Target, a MafI family immunity protein from Burkholderiales: MSNRTLIERIESGLADIRAGKISARTFAEIVRNNGRALEGMPYALIREFELLALELEIADWYVEDGFSPELAPLLVKTQAWLAMLPRDV

Starting design, a 71-residue minibinder: SMTLEEYLEKVAKAQGRIAEAQGRLALHEALASDSADTAKVTAENLDIIRDAIKELFDLTRKIIKQIKEAQ

The site was a helical surface on which the target's Tyr43, Ile46, Leu51, Leu54, Ile58, Trp61 and Tyr62 lay among charged residues, including Arg36, Arg47, Glu50 and Glu57. The binder's second helix supplied most of the contacts, while its first helix reached the area around target Tyr43. All structures and binding effects described here were inferred by computation, and none was observed in an experiment.

## Round 1: K54V

Binder Lys54, in the second helix, lay against target Trp61. Replacing it with valine was predicted to destabilize the complex, so the starting sequence remained the working design. The variant could not be placed reliably. Valine probably lacked the reach to cover the indole ring, and it also suits a helix less well.

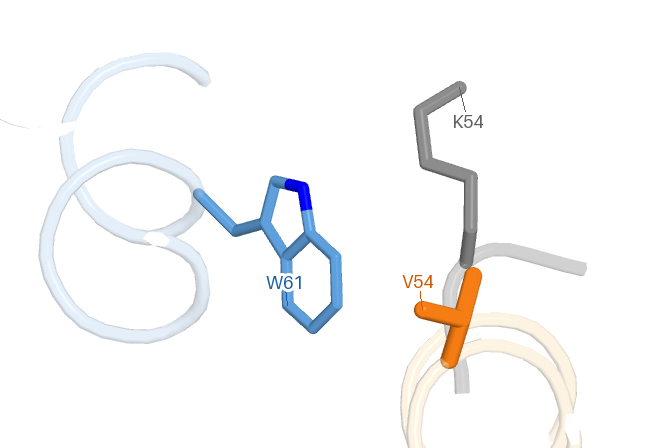
K54V beside target Trp61, with the old side chain in gray, the new one in orange and the target residue in blue. In every panel, a dashed line is a polar contact in that particular model; the text follows the consensus of the predictions, so the two can differ.

## Round 2: E29Y

Glu29, in the binder's first helix, touched and hydrogen-bonded to target Tyr43 and formed a salt bridge with target Arg47. The tyrosine variant was a poorer predicted binder and was dropped. No dependable binding arrangement emerged, perhaps because a rigid ring fitted badly here.

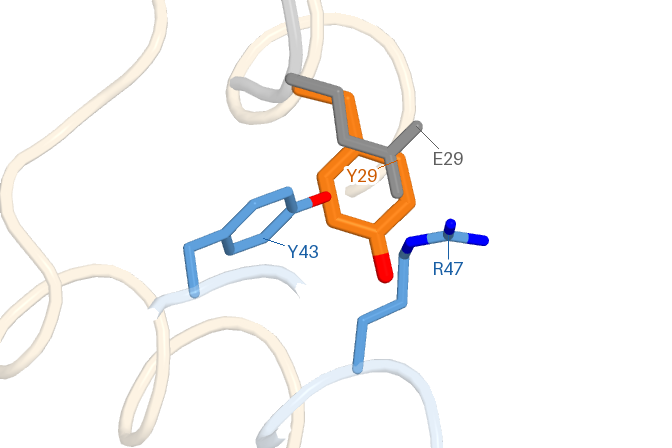
E29Y with target Tyr43 and Arg47.

## Round 3: L46M

Leu46, in the binder's second helix, rested against target Glu50 and Leu51. With methionine, predicted affinity increased greatly, and L46M entered the working design.

Met46 kept only the contact with target Glu50. Binder Ala43 now met target Arg36, while several interactions disappeared, including the hydrogen bond from binder Glu29. A flexible side chain may have let the helix settle better, but the contacts alone did not explain so large a gain.

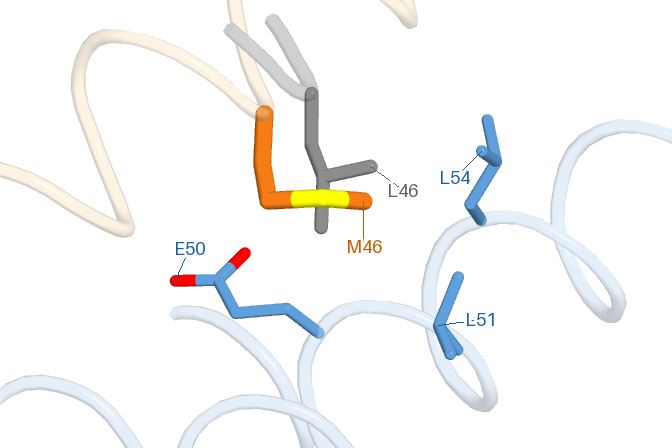
L46M with target Glu50, Leu51 and Leu54.

## Round 4: D47Y

The neighboring binder residue, Asp47, formed a salt bridge with target Arg36. The predicted effect of tyrosine was strongly negative, and aspartate stayed. Tyr47 lay against target Arg32 and Arg36 and hydrogen-bonded to the latter, but binder Ala43 lost its contact, and binder Arg61 lost its hydrogen bond to the backbone of target Trp61. The bulky ring may have disturbed the seating of the helix.

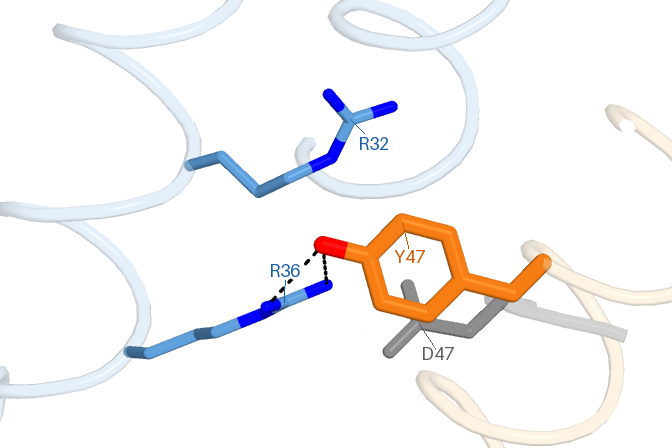
D47Y with target Arg32 and Arg36.

## Round 5: E29M

Binder Glu29 still touched target Tyr43 and paired with target Arg47. Methionine left predicted affinity about the same and was not adopted. It preserved the ring contact without the salt bridge, suggesting that the charge mattered little.

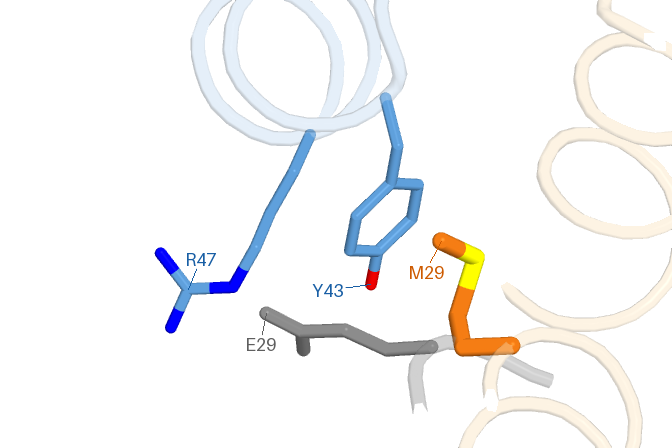
E29M with target Tyr43 and Arg47.

## Round 6: T42V

In the working design, Thr42 of the second helix contacted target Ile46. The modelled interface improved with valine, and T42V was carried forward alongside L46M.

Val42 reached target Tyr43, Ile46 and Glu50. Farther along, binder Met46 gained target Leu54, and binder Ile53 and Phe57 gained target Ile58, although binder Glu29 lost its salt bridge. Exchanging a hydroxyl for a methyl group probably suited this largely nonpolar patch, since burying a hydroxyl without a partner is costly.

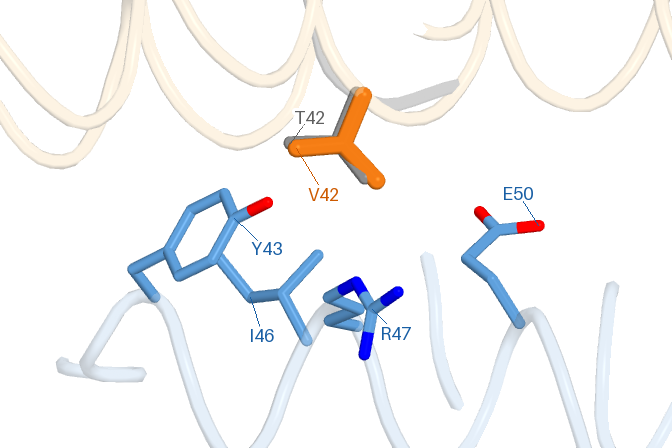
T42V among target Tyr43, Ile46, Arg47 and Glu50.

## Round 7: E29I

Binder Glu29 now touched only target Tyr43. Isoleucine decreased predicted affinity and was set aside. It made no lasting target contact, and the binder sat in a different pose. Taken with the tyrosine and methionine variants, this suggested that the position preferred a flexible, unbranched side chain.

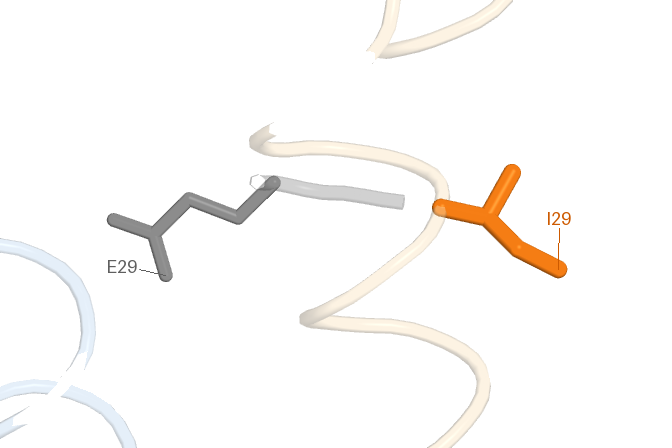
E29I, with the old binder laid onto the new pose and no target residue near enough to draw.

## Round 8: R50E

Arg50, in the binder's second helix, lay along target Leu54 and Glu57 and formed a salt bridge with the latter. Glutamate was predicted to destabilize the complex severely, so arginine was retained. No reliable pose was found. The charge reversal probably turned attraction to target Glu57 into repulsion.

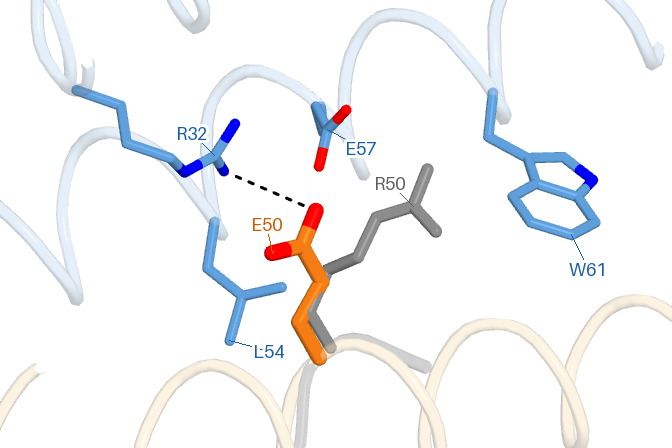
R50E with target Arg32, Leu54, Glu57 and Trp61.

## Round 9: R50A

This mutation cut the same binder arginine back to alanine, removing the chain that had spanned target Leu54 and Glu57. The result was a much poorer predicted binder and was discarded. Ala50 only grazed target Leu54, Glu57 and Trp61, and a restored salt bridge between binder Glu29 and target Arg47 did not compensate. Because a neutral replacement was also costly, arginine's reach and positive charge appeared valuable in themselves.

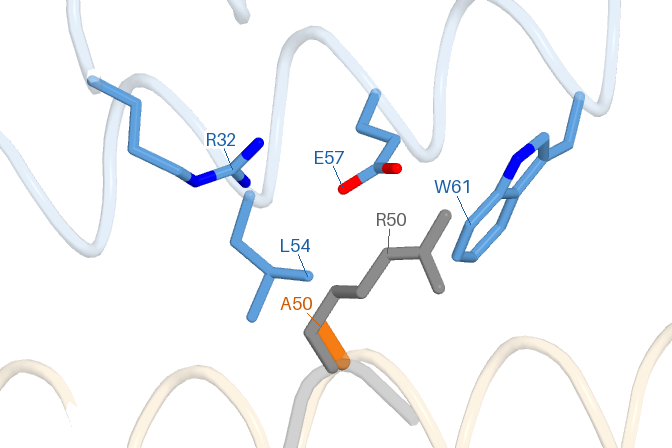
R50A with target Arg32, Leu54, Glu57 and Trp61.

## Round 10: A39P

Ala39, near the start of the binder's second helix, made only glancing contact with target Ile46. The predicted effect of proline was positive, and A39P joined the working design.

Pro39 sat against target Ile46, and binder His28 and the loop residue Ser33 both gained contact with target Tyr43. Proline usually disrupts a helix but is often tolerated in its first turn. Here it may have added nonpolar surface while steadying the backbone.

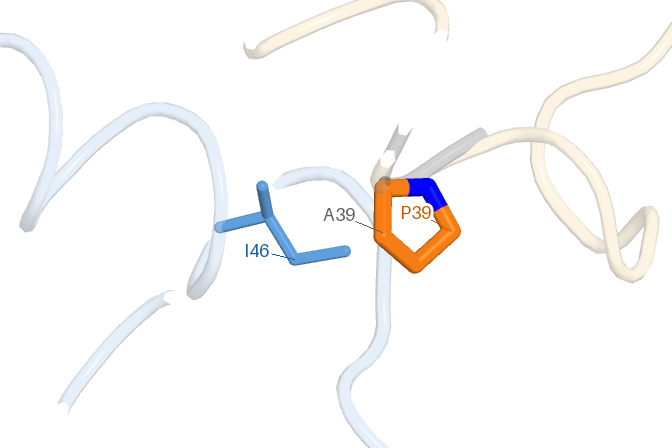
A39P beside target Ile46.

## Round 11: L25A

Leu25, in the binder's first helix, only brushed target Tyr43. With alanine, the modelled interface deteriorated sharply, and leucine was kept. Ala25 remained at the margin of that tyrosine, while binder His28 lost contact with it. These small changes did not account for the size of the effect. Leucine may have supported the packing of the binder's own helices.

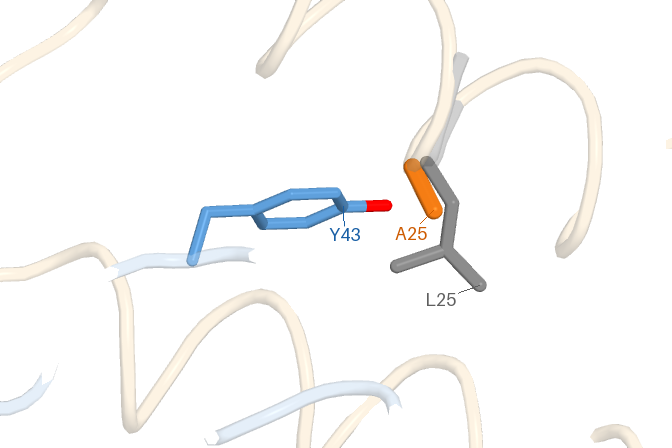
L25A beside target Tyr43.

## Round 12: A52S

Ala52, in the binder's second helix, had no persistent contact with the target. Serine had a neutral predicted effect and was not carried forward. It also stayed clear of the target, although binder Asp34 gained a hydrogen bond to the backbone of target Tyr43. A small change outside the interface was evidently tolerated.

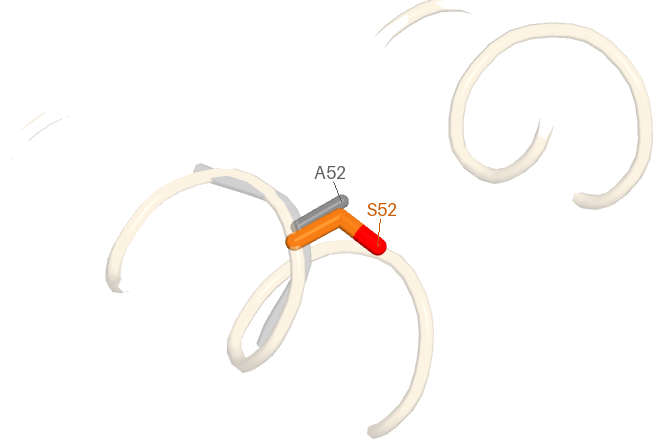
A52S, with no target residue close enough to be shown.

## Round 13: V42Y

Binder Val42 sat against target Tyr43, Ile46 and Glu50. The tyrosine variant was a comparable predicted binder, so valine remained. Tyr42 contacted target Ile46, Arg47 and Glu50. Binder Ile53 gained target Leu54 and the binder's Asp34 hydrogen bond appeared again, but binder His28 left target Tyr43. The gains and losses may have cancelled.

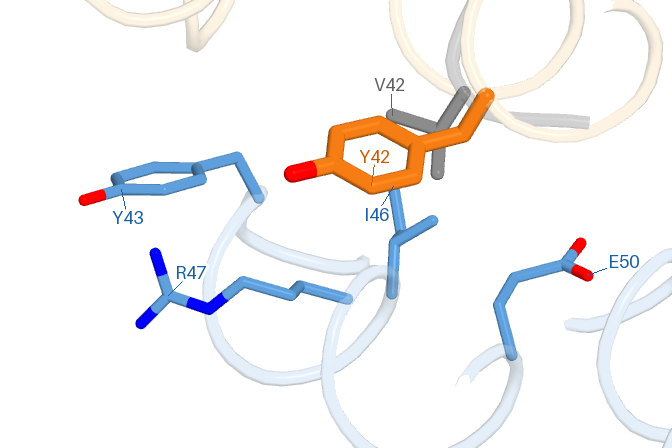
V42Y among target Tyr43, Ile46, Arg47 and Glu50.

## Round 14: D47S

Binder Asp47 was still paired with target Arg36. Predicted affinity was essentially unchanged with serine, and the working design kept aspartate. Ser47 had no stable target partner. Binder Ala43 and Arg61 lost the same interactions as with D47Y, binder Met46 left target Leu51, and the backbone of binder Leu25 gained a hydrogen bond to target Tyr43. The salt bridge thus seemed dispensable, which pointed to bulk as the likelier problem with tyrosine.

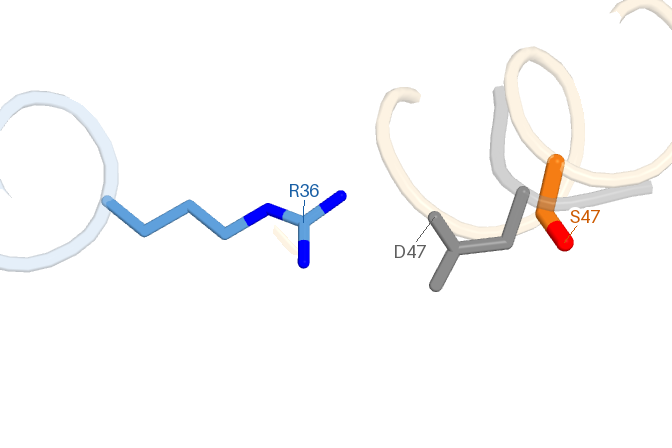
D47S beside target Arg36.

## Round 15: V42F

Phenylalanine replaced binder Val42 at its contact with target Tyr43, Ile46 and Glu50. The modelled interface was about as good as before, and the mutation was not kept. Phe42 held all of those partners and added target Arg47, while binder His28 again lost target Tyr43. There appeared to be room for a ring, but no net benefit from it.

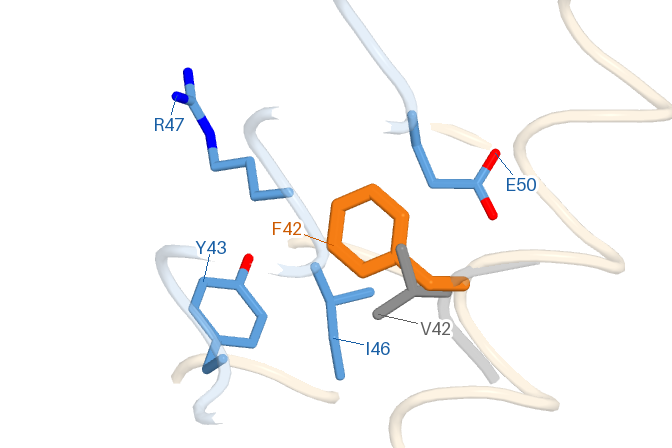
V42F among target Tyr43, Ile46, Arg47 and Glu50.

## Round 16: L25I

Binder Leu25, at the edge of target Tyr43, was exchanged for isoleucine. Predicted affinity held about level, and leucine stayed. Ile25 made fuller contact with that tyrosine and binder Glu29 hydrogen-bonded to it, while binder His28 lost touch with it. Set against alanine, this suggested that nonpolar bulk mattered more here than exact shape.

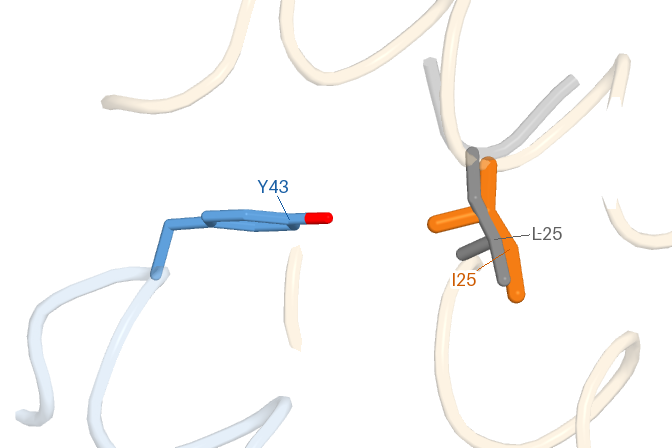
L25I beside target Tyr43.

## The final design

The best design of the series combined A39P, T42V and L46M. It was a far better predicted binder than the starting design, and its interface was modelled with confidence.

Final sequence: SMTLEEYLEKVAKAQGRIAEAQGRLALHEALASDSADTPKVVAENMDIIRDAIKELFDLTRKIIKQIKEAQ

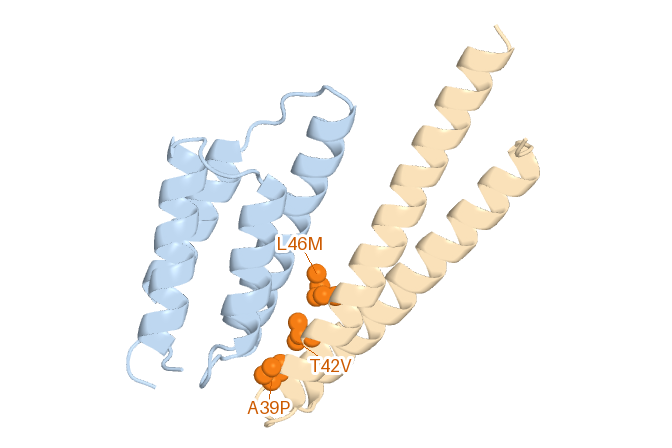
The whole final complex, with the target in pale blue, the binder in pale orange and the side chains that differ from the start as orange spheres.

## What the predictions favored

The predictions favored a helix laid along the target's nonpolar residues. Binder position 39 did well with proline against target Ile46, and position 46 with methionine over target Glu50, Leu51 and Leu54. Position 42 preferred valine to threonine and accepted aromatic rings about equally well. Binder Arg50, opposite target Glu57, was the charged residue with the clearest role, and binder Lys54 outperformed valine against target Trp61. Binder Ile53 and Phe57 covered the area around that tryptophan, and binder Arg61 paired with target Glu64 and Asp65, though these three positions were never varied.

On the binder's first helix, the predictions favored a large aliphatic residue at position 25 and a flexible, unbranched one at 29. The binder substitutions to avoid were alanine at 25, tyrosine or isoleucine at 29, a bulky ring at 47 (where aspartate or serine served), and a short or acidic side chain at 50.